# Designing a minibinder for YneA

The target is the cell division suppressor protein YneA from Bacillus pumilus.

Target sequence: MRLKESIIFIGVFSFIVGIFLSLIAVTSHNDPNQYVKIEVQSGDTLWGLADQVNDSKSIDKNAFIDWVTQHNDLASTEIQPGDILVIPVKKEHPFVYQLATVQ

Starting binder sequence: SNEEKEKKYAKQQEATEKKIVKVIHKIKKAKKKGAPPSEIKKLRRELRTLKKELAKILKKQIAVNPNNFYARILLKILRVQLAQ

Backbone model:
């Protein structure tokens, strides 16, 4: 009796976890495919850069910071003036997107 | 006034951005049809001149309104591209 209930619980839990992982993958699937380089200036923070890249309501600042940290191999979220960072570009910034794609 | 300057610089920014987009499209078309390197080099020089013009406009926008975040991020991008 309890063994069957545990198997059902594990099945339901695994299904719920799979739904969460699929949802994470779907939201990550919409991440930008283009990049630009910026030079960090005095007073810049990753949080402030997230605001500058997207002043709309839809950006997840934590997702931006995680992406930048991961793709620039940053040991922490601290950035220094003169650092060159690769940042993602989204289609909601059509001019910046054009600058990223010309080569 | 600062409001008048912001409106003026925004018009200049938009006009310069449109010119840049046109040159970018010319470069992409030229590459696709296999145009000679000299044609592409001429277009890249034109693009560089326009990027310098835009950077000057962005600096003026930031001086008038330091919270113009679009101008600040775009200038950071152009500084890297112009340094090459």
């Amino acid at each position: 009796m309890r063994l069957k209930e545990s198997i059902i619980f594990i099945g339901v839990f695994s299904f719920i976890v799979g739904i969460f992982l699929s949802l994470i993958a779907v939201t990550s699937h919409n991440d930008p495919n283009q990049y630009v380089k910026i030079e960090v200036q005095s007073g810049d923070t990753l949080w402030g850069l997230a605001d500058q890249v997207n002043d709309s309501k839809s950006i997840d600042k934590n997702a931006f910071i995680d992406w930048v940290t991961q793709h620039n191999d940053l040991a922490s979220t601290e950035i220094q003036p003169g650092d060159i960072l690769v940042i993602p570009v989204k289609k909601e910034h059509p001019f910046v997107y054009q600058l990223a794609t010309v080569q | 006034s600062n409001e008048e300057k912001e409106k003026k610089y925004a018009k200049q920014q938009e006009a310069t951005e449109k010119k840049i987009v046109k040159v970018i499209h010319k470069i992409k078309k030229a590459k696709k049809k296999g145009a000679p390197p000299s044609e592409i080099k001429k277009l890249r020089r034109e693009l560089r001149t326009l990027k310098k013009e835009l950077a000057k406009i962005l600096k003026k926008q930031i001086a008038v309104n330091p919270n113009n975040f679009y101008a600040r991020i775009l200038l950071k991008i152009l500084r890297v591209q112009l340094a090459q």

Every target–binder structure here is a computed model, and every binding outcome is a prediction drawn from those models rather than a measurement.

## The contact face of helix 3

Mutant 1 changes Tyr70 to Glu in the starting binder, our first template (the best design so far). Tyr70, on helix 3, grazes target Phe95 and Val96. Does predicted binding survive intact?

Result: No, it weakens greatly, and the template stays. The binder has no reliable modelled position. Placing a charge beside two nonpolar target residues may be costly, at least with the present neighbours.

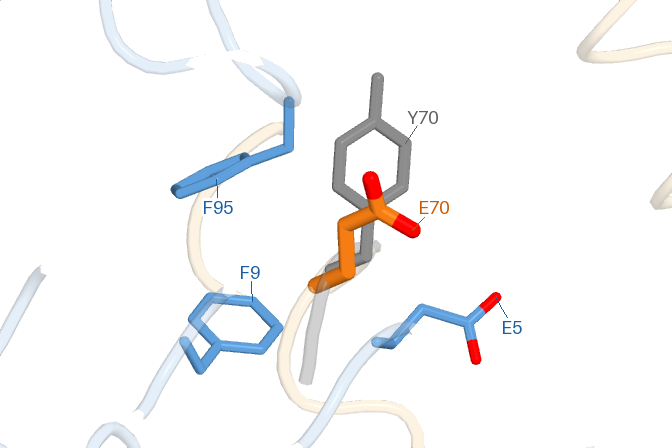
Tyr70 to Glu, with the old side chain gray, the new one orange, and target Glu5, Phe9 and Phe95 blue. Each close-up shows one of several predicted models, with close polar atoms joined by dashes; the text goes by what most predictions agree on, which may be fewer bonds.

Mutant 2 changes Lys76 to Gln on helix 3. The lysine lies against target Ile38, Gln41 and Leu49, forms a salt bridge with Asp44 and hydrogen-bonds to Gln52. Claim: this mutant is a better predicted binder than the template. Agree or disagree?

Result: Disagree; it is predicted to bind far worse. Gln76 hydrogen-bonds to target Asp44 and the Glu39 backbone, but loses the salt bridge and the Leu49 and Gln52 contacts. A neutral amide probably cannot replace lysine's combination of a long nonpolar stem and a positive tip.

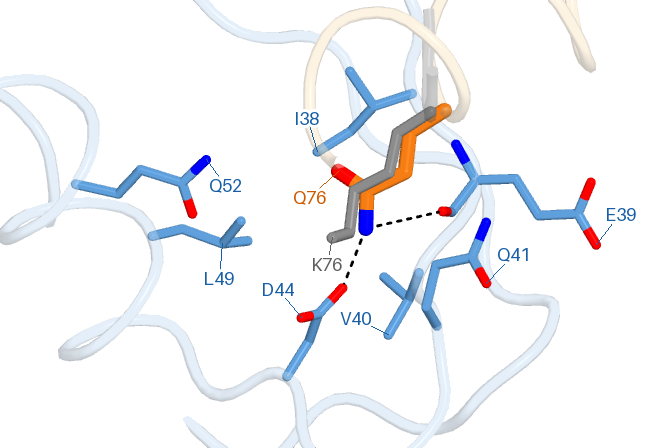
Lys76 to Gln, with target Ile38, Glu39, Gln41, Asp44, Leu49 and Gln52.

Mutant 3 changes Leu74 to Val on helix 3, where the leucine rests against target Phe95. How would you characterise the impact on the bound state?

Result: The modelled bound state is stabilised, and Val74 enters the template. Valine only brushes target Phe95, Val96 and Leu99, but binder Leu78 now meets target Leu99. The smaller side chain may let the neighbouring surfaces settle together.

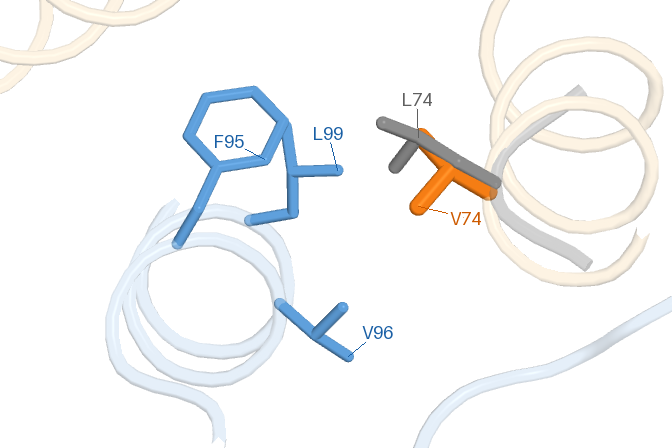
Leu74 to Val, with target Phe95, Val96 and Leu99.

## Along the target's Phe95 helix

Mutant 4 changes Glu17 to Ile and Lys28 to Ser on helix 1, plus Tyr70 to Trp. Glu17 contacts target Phe95, Lys28 hydrogen-bonds to target Gln98 and Thr101, and Tyr70 grazes target Phe95 and Val96. Does predicted binding survive intact?

Result: No, it weakens. Ile17 and Trp70 both lie against target Phe95, but Ser28 makes no lasting contact, presumably being too short. A new hydrogen bond from binder His25 to target Gln98 does not rescue the combination. This mutant alone cannot show which mutation is responsible.

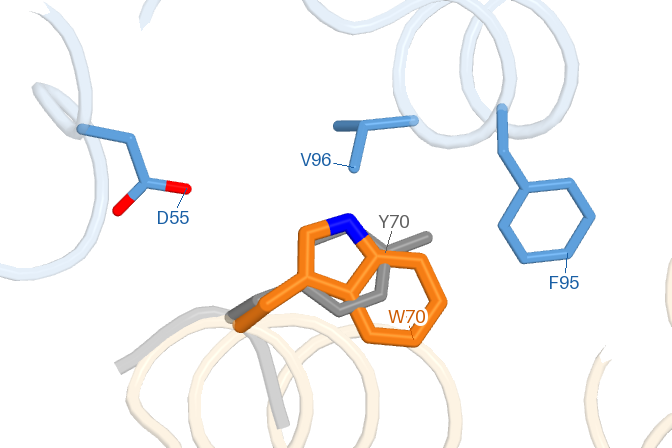
Tyr70 to Trp, with target Asp55, Phe95 and Val96.

Mutant 5 changes Glu17 to Gln, Tyr70 to Val and Lys76 to Tyr. The first two positions adjoin target Phe95, while Lys76 pairs with target Asp44. Claim: predicted binding is better than the template's. Agree or disagree?

Result: Disagree; predicted binding is far worse, with no dependable docking arrangement. Losing the lysine's charge is a plausible cause, given mutant 2, but the three effects are not separated.

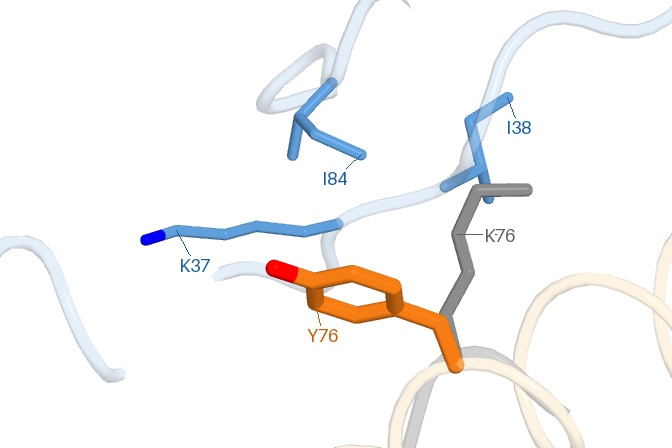
Lys76 to Tyr, with target Lys37, Ile38 and Ile84.

Mutant 6 changes Phe69 to Gly, Tyr70 to Glu and Val74 to Leu, all on helix 3. Phe69 leans on target Gln52, while the other two lightly touch the patch around target Phe95. What is the impact on the bound state?

Result: Its predicted stability is essentially unaltered, so the template stays. Gly69 skims target Gln52, Glu70 skims target Asp55, and Leu74 meets target Phe95 and Val96. Only Gly69 distinguishes this sequence from mutant 1, so removing the neighbouring ring appears to make Glu70 tolerable.

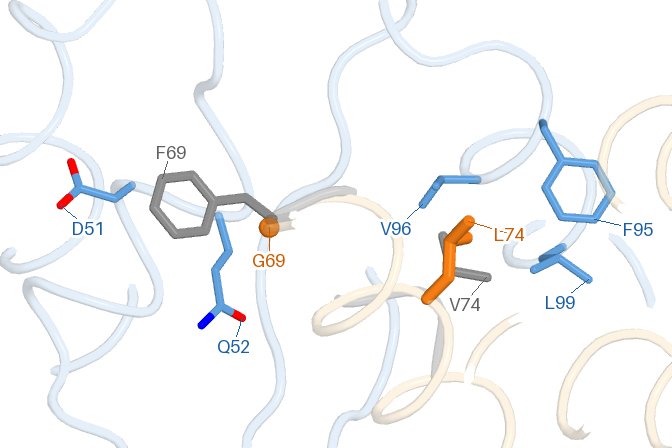
Val74 to Leu and Phe69 to Gly, with target Asp51, Gln52, Phe95, Val96 and Leu99.

Mutant 7 changes Lys5 to Leu, Arg44 to Tyr and Val74 to Leu. Lys5, on helix 1, has no regular target partner. Arg44, on helix 2, hydrogen-bonds to the backbone of target Gln103, and Val74 brushes target Phe95, Val96 and Leu99. Does predicted binding survive intact?

Result: Yes, about intact, but nothing is carried forward. Leu5 stays unengaged, Tyr44 grazes target Val102, and Leu74 regains target Phe95 as binder Leu78 loses target Leu99. Valine's earlier advantage seems to depend on the surrounding sequence.

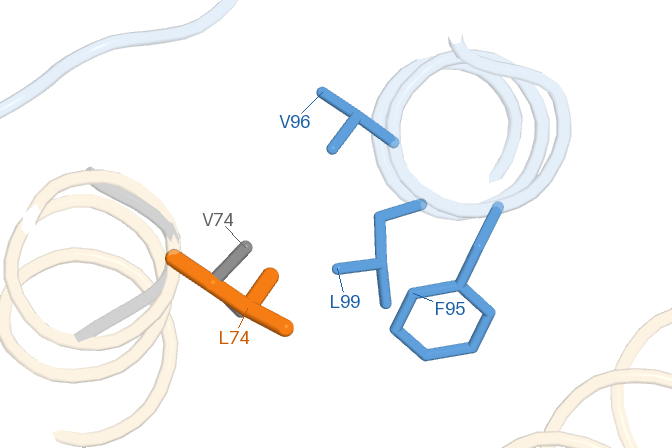
Val74 to Leu, with target Phe95, Val96 and Leu99.

Mutant 8 changes only Arg44 to Tyr, replacing the partner of target Gln103's backbone. Claim: this is a better predicted binder than the template. Agree or disagree?

Result: Disagree; the prediction is about equal, and Arg44 stays. Tyr44 again grazes target Val102. Binder Ile27 loses that valine, while Lys28 settles against target Thr101 and Ile73 against target Gln52. The arginine's hydrogen bond looks dispensable.

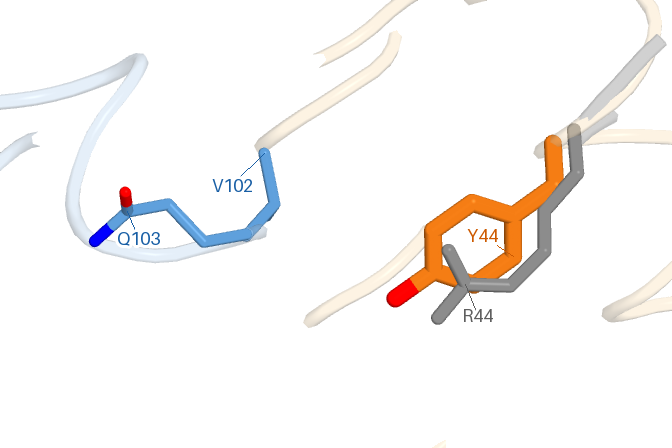
Arg44 to Tyr, with target Val102 and Gln103.

Mutant 9 changes Glu17 to Trp, where helix 1 lies against target Phe95. How would you characterise the effect on the bound state?

Result: It is predicted to be strongly destabilised, and the binder cannot be placed with confidence. Two aromatic rings can pair well, but tryptophan may be too bulky for a site where other binder side chains already surround target Phe95.

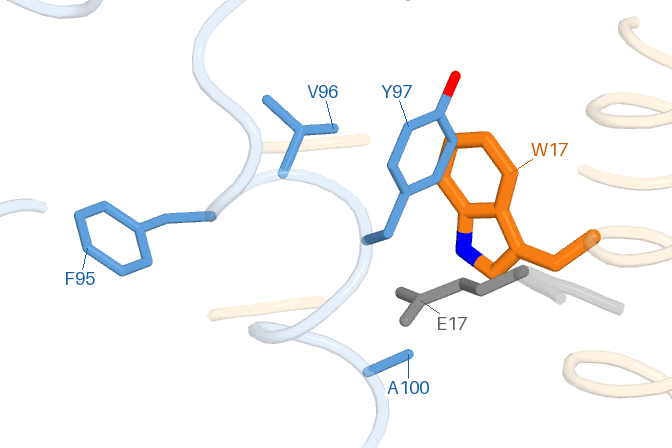
Glu17 to Trp, with target Phe95, Val96, Tyr97 and Ala100.

## The target's Glu39 strand and binder helix 1

Mutant 10 changes Arg79 to Asn on helix 3. The arginine makes only glancing contact with target Glu39 and Gln41. Does predicted binding survive intact?

Result: No, it weakens greatly, leaving no trustworthy pose. Such light contacts do not explain so large a loss, although longer-range attraction between arginine and the acidic target Glu39 could matter.

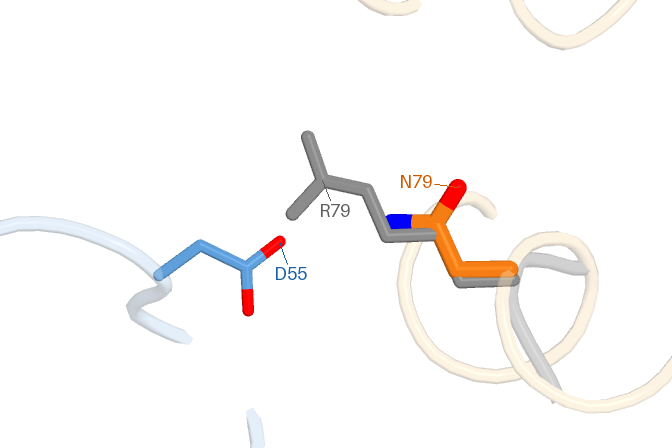
Arg79 to Asn, with target Asp55.

Mutant 11 changes Val21 to His, Tyr70 to Trp and Lys76 to Trp. Val21, on helix 1, presses against target Phe95, Tyr70 grazes the same ring, and Lys76 bridges to target Asp44. Claim: predicted binding improves on the template. Agree or disagree?

Result: Disagree; it is expected to bind far worse, and its position is uncertain. Crowding around target Phe95 and losing the salt bridge could both contribute.

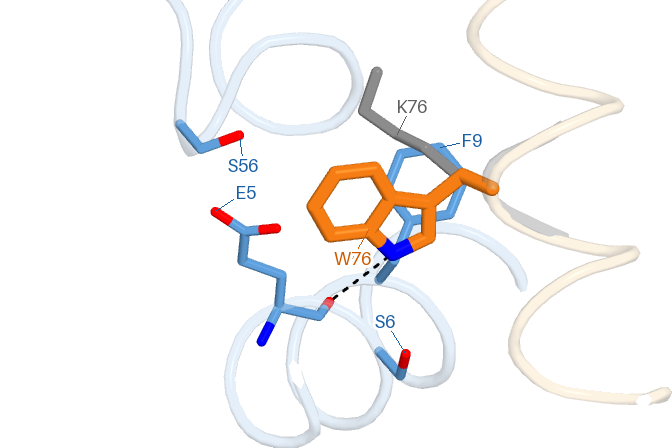
Lys76 to Trp, with target Glu5, Ser6, Phe9 and Ser56.

Mutant 12 changes Val80 to Lys on helix 3. The valine nestles against target strand residues Lys37, Ile38 and Glu39. What happens to the bound state?

Result: It is computed to be much less stable, with no convincing placement. A compact nonpolar side chain probably suits this close approach, whereas lysine needs room and water and may be repelled by target Lys37.

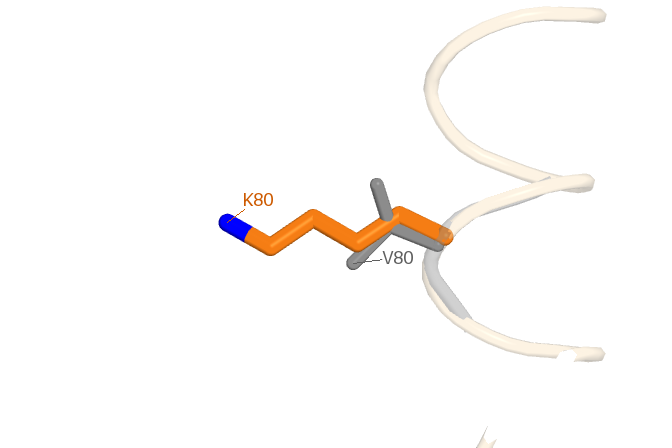
A close-up of Val80 to Lys in the binder.

Mutant 13 changes only Glu17 to Ile, beside target Phe95. Does predicted binding come through intact?

Result: No, it weakens. Ile17 still contacts target Phe95, binder His25 replaces Lys28 as the partner of target Gln98, and binder Arg72 gains a salt bridge to target Asp44. These contacts do not clearly explain the loss, but this mutation could account for the decline in mutant 4.

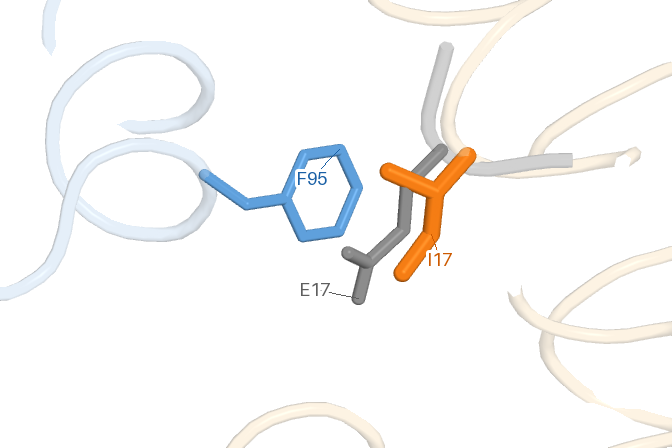
Glu17 to Ile, with target Phe95.

Mutant 14 changes Lys28 to Thr, Ile77 to Met and Val80 to Glu. Lys28 hydrogen-bonds to target Gln98 and Thr101. On helix 3, Ile77 contacts target Val36 and Val96, and Val80 covers target Lys37 through Glu39. Claim: this is a better predicted binder. Agree or disagree?

Result: Disagree; predicted binding is far worse, and no reliable complex emerges. Charge at position 80 is again a suspect, though a shortened residue 28 or a more flexible residue 77 may share the blame.

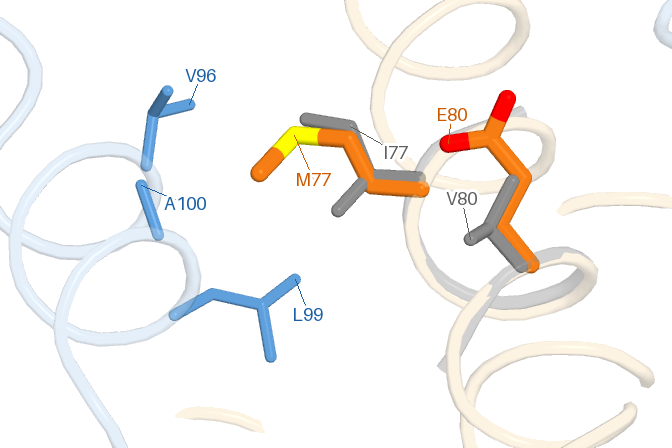
Ile77 to Met and Val80 to Glu, with target Val96, Leu99 and Ala100.

## Around target Gln52 and Asp44

Mutant 15 changes Lys31 to Glu, Phe69 to Gly and Leu75 to Tyr. Phe69 leans on target Gln52, while Lys31 (helix 1) and Leu75 (helix 3) have no persistent target contacts in this template. How would you characterise the impact on the bound state?

Result: The modelled bound state is stabilised, and all three mutations join Val74 in the template. Glu31 remains unengaged, Gly69 skims target Gln52, and Tyr75 just reaches target Gln41. Binder Ile73 now meets target Gln52 and Arg79 meets target Glu39, although helix 1 gives up some contact. Helix 3 may seat better, but no single mutation can take the credit.

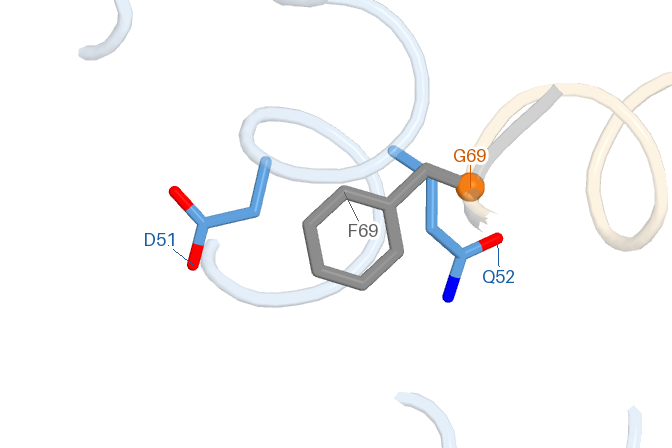
Phe69 to Gly, with target Asp51 and Gln52.

Mutant 16 changes Arg72 to Val on helix 3, where the arginine rests against target Gln52. Does predicted binding survive intact?

Result: Yes, essentially intact, and the template is unchanged. Val72 keeps that contact, while binder Lys76 shifts a hydrogen bond from target Gln52 to Gln41 and loses its backbone bond with target Glu39. Position 72 apparently needs no charge.

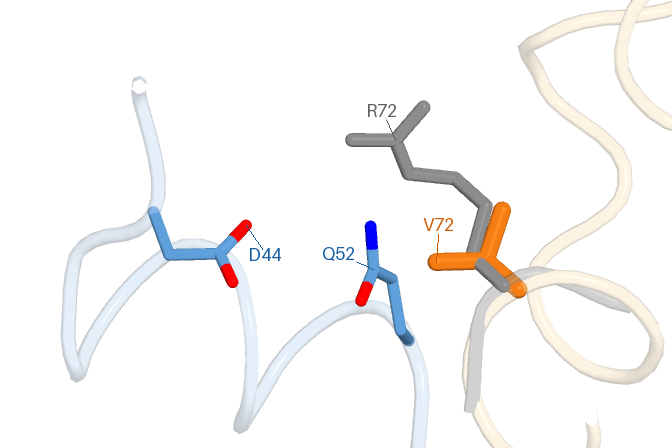
Arg72 to Val, with target Asp44 and Gln52.

Mutant 17 changes Ala55 to Tyr, Arg72 to Asn and Ile73 to Leu. Ala55, on helix 2, has no stable target contact. Arg72 touches target Gln52, and Ile73 touches target Gln52 and Val53. Claim: predicted binding beats the template's. Agree or disagree?

Result: Agree; it is predicted to bind slightly better, and all three mutations enter the template. Tyr55 stays unengaged, Asn72 grazes target Gln52, and Leu73 keeps both partners. Binder Tyr75 and Lys76 settle against target Gln41 and Asp44 respectively, while Leu78 loses target Leu99. The small gain may reflect a closer local fit from the combination.

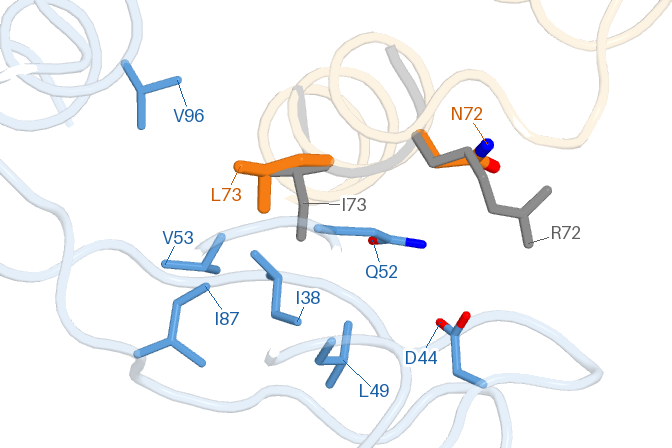
Ile73 to Leu and Arg72 to Asn, with target residues including Asp44, Leu49, Gln52 and Val53.

Mutant 18 changes Gly69 to Lys, Asn72 to Arg and Leu73 to Phe. Gly69 and Asn72 lightly touch target Gln52, and Leu73 sits against target Gln52 and Val53. What is the impact on the bound state?

Result: Its predicted stability is about the same, and the template stays. Lys69 forms salt bridges with target Asp51 and Asp55, Arg72 pairs with target Asp44, and Phe73 reaches target Val53, Ile87 and Val96. The cost of drawing charges out of water and restraining long side chains may cancel the benefit.

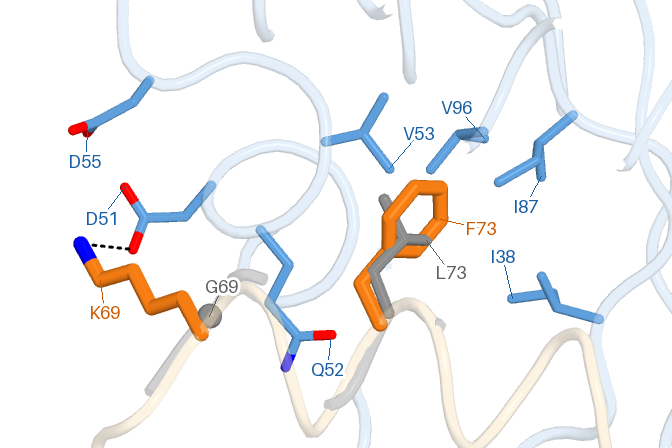
Leu73 to Phe and Gly69 to Lys, with target Asp51, Gln52, Val53, Asp55, Ile87 and Val96.

## The whole interface

The best design is mutant 17, predicted to bind far better than the start. It carries Lys31 to Glu, Ala55 to Tyr, Phe69 to Gly, Arg72 to Asn, Ile73 to Leu, Leu74 to Val and Leu75 to Tyr.

Final binder sequence: SNEEKEKKYAKQQEATEKKIVKVIHKIKKAEKKGAPPSEIKKLRRELRTLKKELYKILKKQIAVNPNNGYANLVYKILRVQLAQ

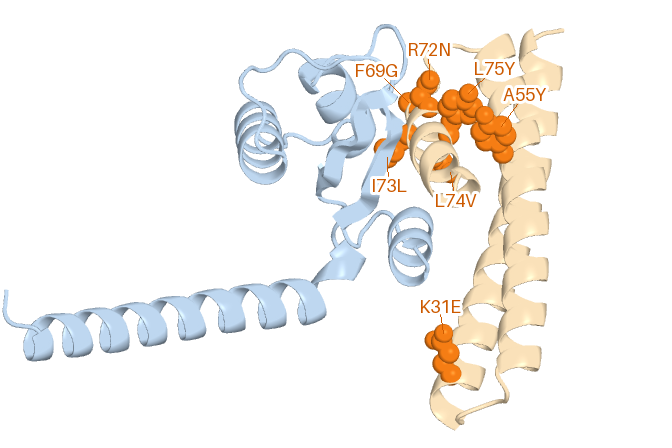
The final complex, with the target pale blue, the binder pale orange, and side chains that differ from the start as orange spheres.

In this confidently modelled interface, binder Glu17, Ile20, Val21 and Leu54 surround target Phe95, while binder Ile24 and Leu47 cover target Val102. Binder Lys28 and Gln81 hydrogen-bond to target Thr101 and the Leu99 backbone respectively. The predictions favor keeping this largely nonpolar surface, with glutamate rather than isoleucine or tryptophan at position 17.

On helix 3, they favor lysine at 76 for target Asp44, arginine at 79 for target Glu39, and compact, nonpolar valine at 80 against the strand. Nonpolar residues at 73 and 77 cover target Val53, Val36 and Val96. Valine at 74 helps in at least one setting, as do Gly69 and Tyr75 together with Glu31, while positions 44 and 72 tolerate change.

The predictions argue against removing the positive charge at 76 or 79, adding a charge at 80, or placing Glu70 beside Phe69. Extra salt bridges near target Gln52 are no guarantee of stronger predicted binding.